Interviewer: The target is a STAS/SEC14 domain-containing protein from Hymenobacter, possibly just one domain of it, and the binder is a 72-residue minibinder.

Target: MTTATPRLYFKNALGCLYGHPDGYALIRFNAGTPKPAELQALFTQVRRLLELNRWHRFLTDQRLLAPCTPAEVAWIVTHWRDTAAEHPDGLYGAVVMSHNVFTRLVMGQIVQEANVGSMHFRRFETEAEATAWIEHVG

Starting binder: SITLRIFKKLNKKEKLEMIQSLFRRLQKYLAIYFKIKNGEIDSKDSYAKLEKEFNAIYDDYEEVKEEFNKEQ

Predicted complex (target, then binder):
């Protein structure tokens, strides 16, 4: 019997990045205030993991995530636009929404600005809903 | 809500102005959040009040945005 367990690929103070056996990247953010270097390192590794496996789907668990600063938002939007350019047939990101209402506002801005071209973000209140969507898209 | 009832009676220009006004108010609260986190403003009591007030405005903002998108 095979157990479908995500495999840790990278971690830092901001969060953990896993490769999911169903063919997508799984990011679980920790609590705490993100720092630019940790944010950039984690997001860069997401891009690399997707490229390494030729995957086009990721799920971010933001339930504990604190809000990003405006400078960090700008970096993140640019990052996802650049990443999506490498996935012309579609890049799909499921977001499990943060319990922090300030983070929810910030994520709404990121989605609005990054959800262009081949980038397809979708926000969910629960991990179960996000998982169901990401496992059937793309 | 009272906010949604007012919103529905507005023309398109006024609806967009209301959405932007709510967003600007939310941005002011977000700036205060960062000041508290950076130690520029003292107090856990300030944070709890901030979060409560933000949440109320955020709910109105999301509700009217959803309505506006349906009307398009």
């Amino acid at each position: 019997m095979t157990t479908a367990t995500p495999r840790l690929y990278f971690k830092n103070a901001l969060g953990c990045l896993y490769g999911h056996p169903d063919g997508y990247a799984l990011i679980r953010f920790n609590a705490g205030t993100p720092k630019p270097a940790e944010l950039q390192a984690l997001f860069t590794q997401v891009r690399r993991l997707l490229e390494l496996n030729r995957w086009h789907r990721f799920l971010t668990d933001q339930r504990l995530l604190a809000p990003c600063t405006p400078a960090e938002v700008a970096w993140i939007v640019t990052h996802w636009r650049d990443t999506a350019a490498e996935h012309p047939d579609g890049l799909y990101g499921a977001v499990v929404m943060s319990h922090n209402v300030f983070t929810r506002l910030v994520m709404g801005q990121i989605v609005q600005e990054a959800n262009v071209g081949s980038m397809h973000f979708r926000r969910f209140e629960t991990e179960a809903e996000a998982t169901a969507w990401i496992e059937h898209v793309g | 809500s009272i906010t949604l009832r007012i919103f529905k009676k507005l023309n398109k220009k006024e609806k967009l102005e209301m959405i932007q006004s709510l967003f600007r108010r939310l941005q002011k609260y977000l700036a205060i959040y960062f000041k508290i986190k950076n130690g520029e403003i003292d107090s856990k009591d300030s944070y709890a009040k901030l979060e409560k007030e933000f949440n109320a405005i955020y709910d109105d903002y999301e509700e009217v945005k959803e309505e506006f998108n349906k009307e398009q």

Where do they meet?

Designer: At a largely hydrophobic site: a target helix bearing Val101, Phe102, Leu105, Val106 and Gln109, and a loop bearing Pro67, Cys68 and Thr69. The binder's second helix supplies positions 23 to 34, and its third supplies 47 to 61. All structures and binding effects here are computed, not measured.

Interviewer: Each round mutates the template, the best binder so far. Does Leu30→Glu/Phe34→Ile/Leu50→Ala compromise binding?

Designer: Yes, severely, the prediction says. Leu30 and Leu50 rest against the target's Phe102, and Phe34 covers its loop. Adding charge and shrinking side chains probably spoils that packing, and no reliable pose emerges.

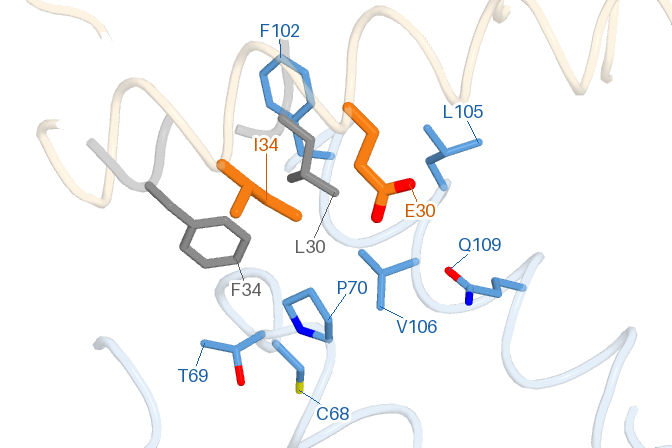
Leu30→Glu and Phe34→Ile near the target's Cys68, Thr69 and Phe102, with old side chains gray, new ones orange and target residues blue. Throughout, dashed lines are the polar contacts of just the one model drawn; a bond that most other predictions lack is treated as absent in the text.

Interviewer: Would Tyr33→Ile/Leu50→Phe tighten or loosen the grip?

Designer: Loosen it greatly, as modelled. Tyr33 bridges the target's Pro67 and Phe102. Isoleucine may fall short while phenylalanine crowds position 50, but the variant's placement is uncertain.

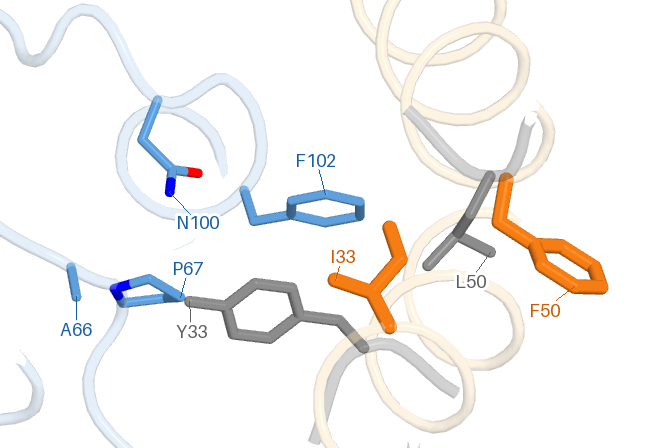
Tyr33→Ile/Leu50→Phe overlaid on the template's pose, near the target's Pro67 and Phe102.

Interviewer: What affinity change is expected for Leu26→Ile/Leu30→Trp/Leu50→Trp?

Designer: A large predicted decrease, with no dependable pose. Leu26 lies on the target's Leu105, and the other two leucines meet Phe102. Two tryptophans may be too bulky there.

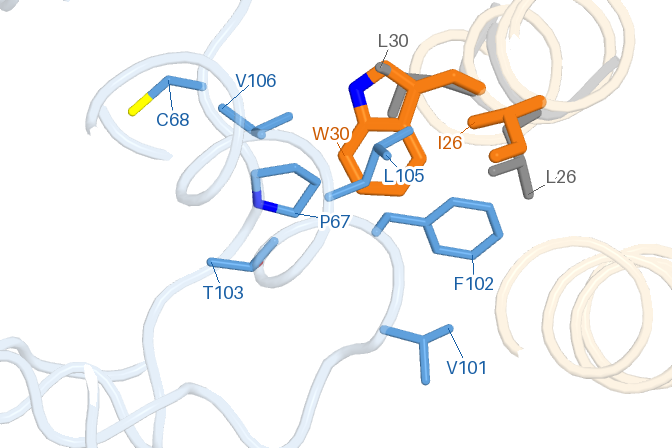
Leu30→Trp and Leu26→Ile overlaid on the template's pose, near the target's Phe102, Leu105 and Val106.

Interviewer: Briefly, what should Phe34→Leu/Glu51→Ile/Tyr58→Thr do?

Designer: It is expected to diminish binding sharply. Glu51 only grazes the target, but Phe34 and Tyr58 put rings on its loop and Leu105. Losing both may be why the binder finds no convincing position.

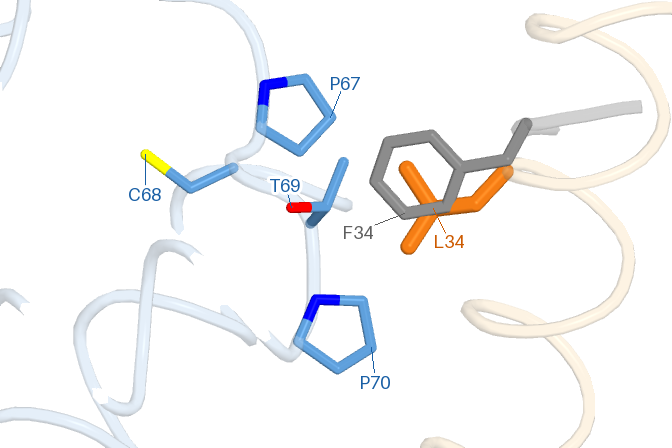
Phe34→Leu beside the target's Pro67, Cys68 and Thr69.

Interviewer: Is binding lower or higher after Leu26→Asp/Leu30→Ala?

Designer: Much lower, by prediction, and the pose is unresolved. Aspartate likely brings charge against the target's Leu105, while alanine offers little to Phe102 and Val106.

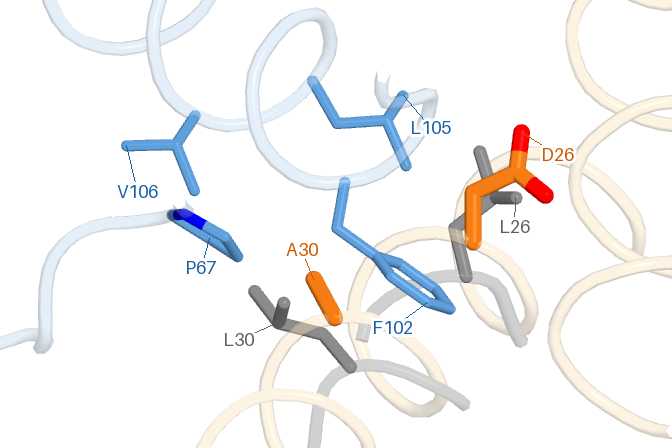
Leu30→Ala and Leu26→Asp near the target's Phe102, Leu105 and Val106.

Interviewer: Does Leu50→Glu/Phe54→Met compromise binding?

Designer: Yes, in the model. Glu50 loses the target's Phe102, and Met54 keeps Val101 and Phe102 but gives up Leu105. The binder's Tyr29 now leans on Phe102, apparently without making up the loss.

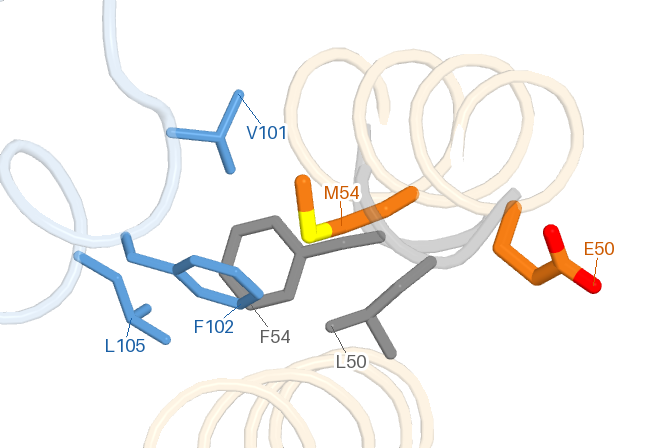
Phe54→Met/Leu50→Glu near the target's Val101, Phe102 and Leu105.

Interviewer: Would Tyr58→Phe/Tyr61→Ser tighten or loosen the grip?

Designer: The prediction is far looser, without a trustworthy pose. Both tyrosines contact the target's Leu105. One loses a hydroxyl and the other its ring, and either change could matter.

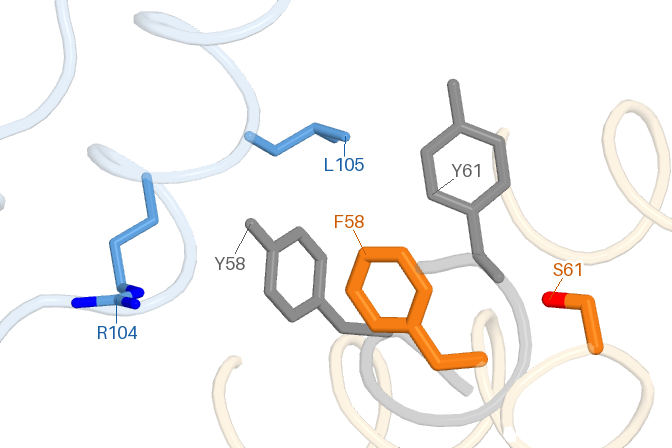
Tyr58→Phe/Tyr61→Ser overlaid on the template's pose, near the target's Arg104 and Leu105.

Interviewer: What affinity change is expected for Leu26→Trp/Tyr29→Val/Phe54→Ile?

Designer: A steep computed drop. Tyr29 is marginal, but Phe54 spans the target's Val101, Phe102 and Leu105. Isoleucine may cover less while Trp26 crowds Leu105, though no clear pose confirms this.

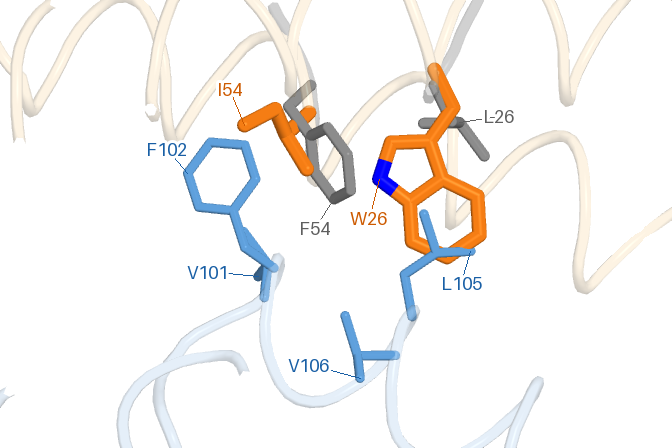
Leu26→Trp and Phe54→Ile overlaid on the template's pose, near the target's Val101, Phe102 and Leu105.

Interviewer: In short, what should Leu30→Met/Phe54→Leu/Tyr58→Met do?

Designer: It is expected to weaken binding greatly, leaving no settled pose. All three positions stay hydrophobic, so shape seems to count against the target helix too.

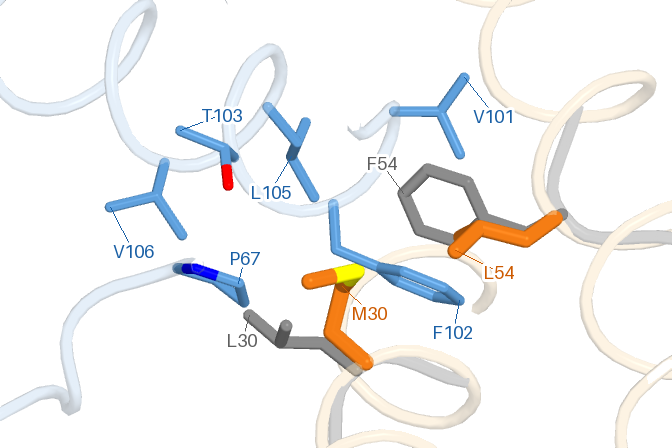
Leu30→Met and Phe54→Leu overlaid on the template's pose, near the target's Phe102, Leu105 and Val106.

Interviewer: Is binding lower or higher after Leu4→Tyr/Glu51→Leu?

Designer: Higher, by prediction, so this becomes the template. Glu51 merely brushes the target's Val101 and Phe102, whereas Leu51 packs against Phe102, a natural partner for a nonpolar side chain. That plausibly explains the gain, although position 4, in the first helix and off the interface, could contribute.

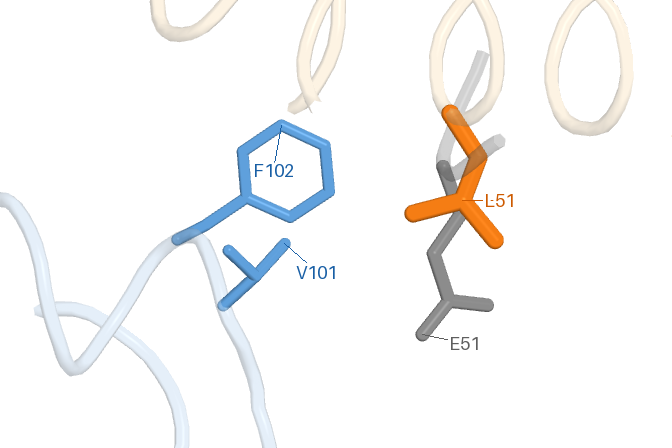
Glu51→Leu beside the target's Val101 and Phe102.

Interviewer: Does Phe34→Tyr/Phe54→Leu compromise binding?

Designer: Yes, heavily, as computed, with no credible pose. A hydroxyl may fit poorly against the target's loop, or leucine may leave its helix partly uncovered.

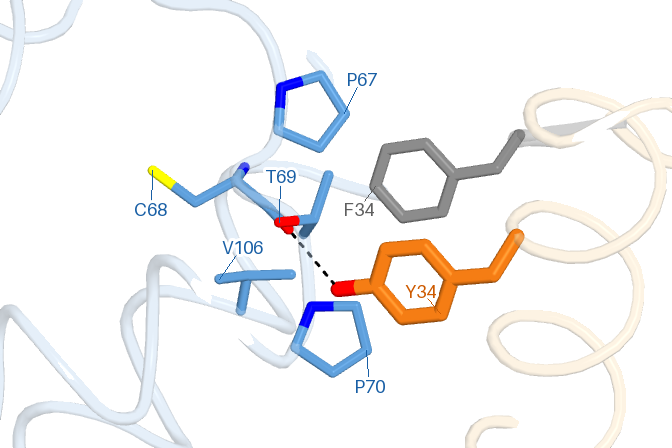
Phe34→Tyr beside the target's Pro67, Cys68 and Thr69.

Interviewer: Would Phe23→His/Tyr29→Leu tighten or loosen the grip?

Designer: Tighten it, the model suggests, and both mutations carry forward. His23 only skims the target's Leu105, where Phe23 sits firmly, and Leu29 loses a faint touch on Phe102. The contacts don't explain the gain.

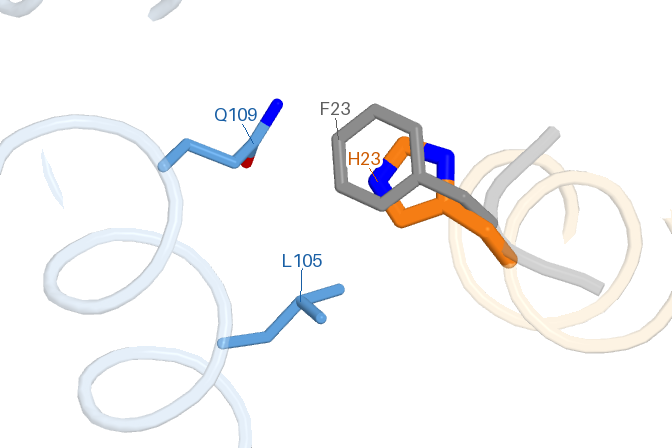
Phe23→His near the target's Leu105 and Gln109.

Interviewer: What affinity change is expected for Asp42→Pro/Asn55→Thr/Asp59→Asn?

Designer: A predicted increase, and all three join the template. Positions 42 and 59 make no lasting target contact, and Thr55 grazes Val101 just as Asn55 does in the template. Proline might stiffen the binder's loop, but that is conjecture.

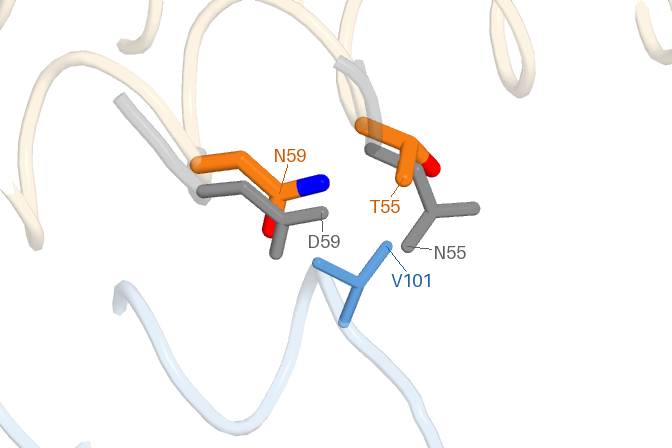
Asn55→Thr and Asp59→Asn with the target's Val101.

Interviewer: Briefly, what should Leu50→Val/Phe54→Gln/Tyr58→Gln do?

Designer: It is expected to diminish binding drastically, and the pose becomes unreliable. The template's Tyr58 now covers the target's Val101, Arg104 and Leu105. Polar amides probably replace the two rings poorly, and valine has less reach toward Phe102.

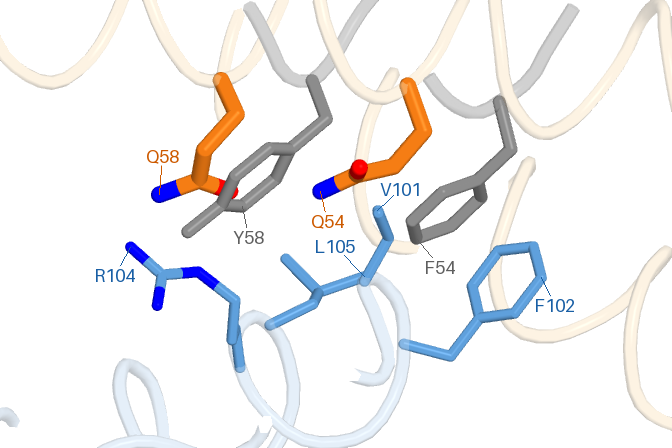
Phe54→Gln and Tyr58→Gln near the target's Val101, Phe102, Arg104 and Leu105.

Interviewer: Is binding lower or higher after Leu26→Tyr/Tyr61→Ser?

Designer: Far lower, as modelled, with no firm placement. Both positions contact the target's Leu105, so one side may become crowded while the other opens up.

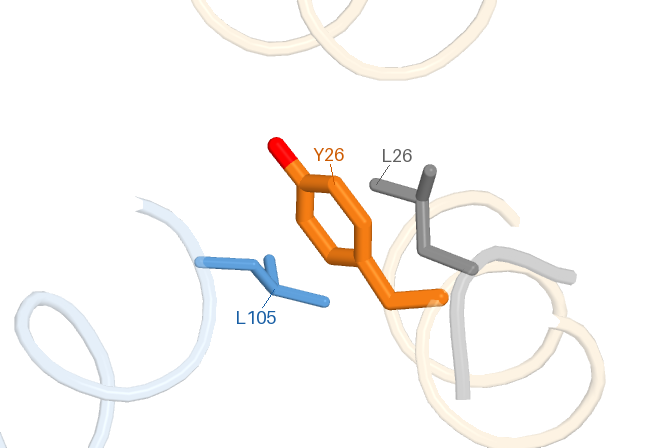
Leu26→Tyr overlaid on the template's pose, beside the target's Leu105.

Interviewer: Does Gln27→Met/Tyr58→Asp/Lys70→Arg compromise binding?

Designer: Yes, by prediction. Met27 loses the hydrogen bond to the target's Gln109, Asp58 hardly reaches Leu105, and the binder's Tyr61 loses Leu105 too. Position 70 stays off the interface. A like-charge approach between the binder's Lys65 and the target's Arg123 disappears, but that seems insufficient compensation.

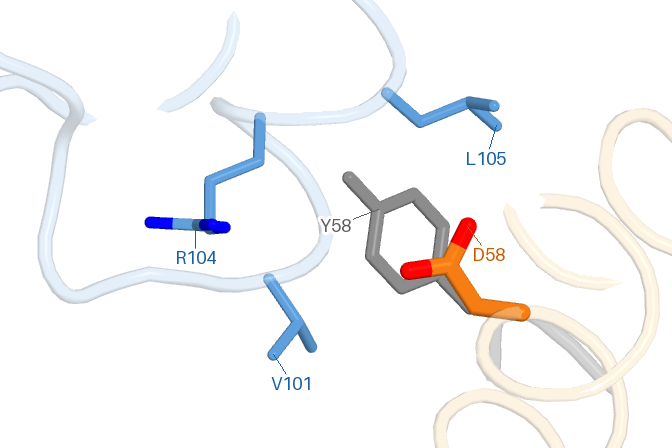
Tyr58→Asp near the target's Val101, Arg104 and Leu105.

Interviewer: Would Phe34→Leu/Phe54→Tyr tighten or loosen the grip?

Designer: Loosen it greatly, the model indicates. Leu34 scarcely reaches the target's loop. Tyr54 keeps Val101, Phe102 and Leu105, but the binder's Tyr47 and Leu51 lose Phe102, and Tyr58 loses Val101. Either mutation might shift the fit.

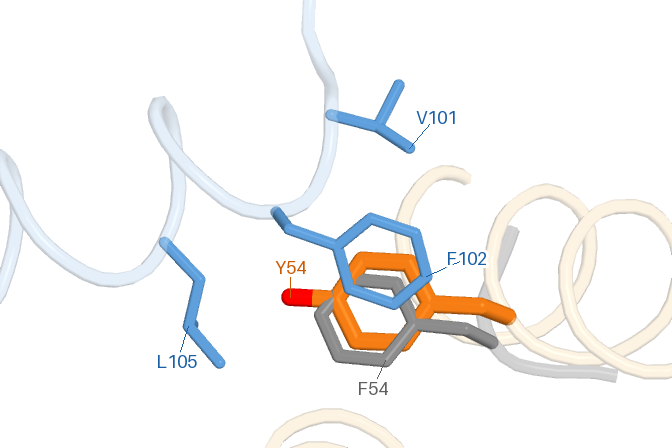
Phe54→Tyr against the target's Val101, Phe102 and Leu105.

Interviewer: Which design is best overall?

Designer: The one carrying Leu4→Tyr/Phe23→His/Tyr29→Leu/Asp42→Pro/Glu51→Leu/Asn55→Thr/Asp59→Asn. It is predicted to bind far better than the start, with a confidently modelled interface.

Final binder: SITYRIFKKLNKKEKLEMIQSLHRRLQKLLAIYFKIKNGEIPSKDSYAKLLKEFTAIYNDYEEVKEEFNKEQ

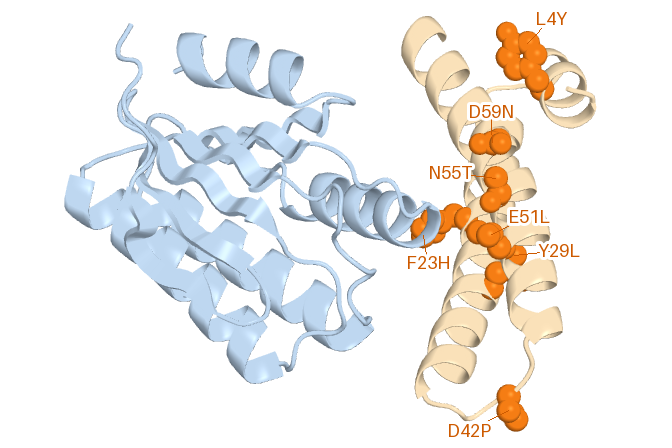
The final complex, with the target pale blue, the binder pale orange and side chains that differ from the start as orange spheres.

Interviewer: What does this target want from a binder?

Designer: The predictions favor a closely fitted hydrophobic surface. The binder's Leu30, Tyr33, Tyr47, Leu50, Leu51 and Phe54 surround the target's Phe102, while Leu26, Phe54, Tyr58 and Tyr61 cover Leu105. Phe34 supplies a ring for the loop, and Gln27 an amide for Gln109.

They favor keeping those leucines and rings, and avoiding charge, shrinkage or extra bulk among them. Gains come with changes at the rim or away from the site, though mutations always arrive together, so none earns sole credit. The binder's Lys65 remains near the target's Arg123, a possible repulsion never examined alone.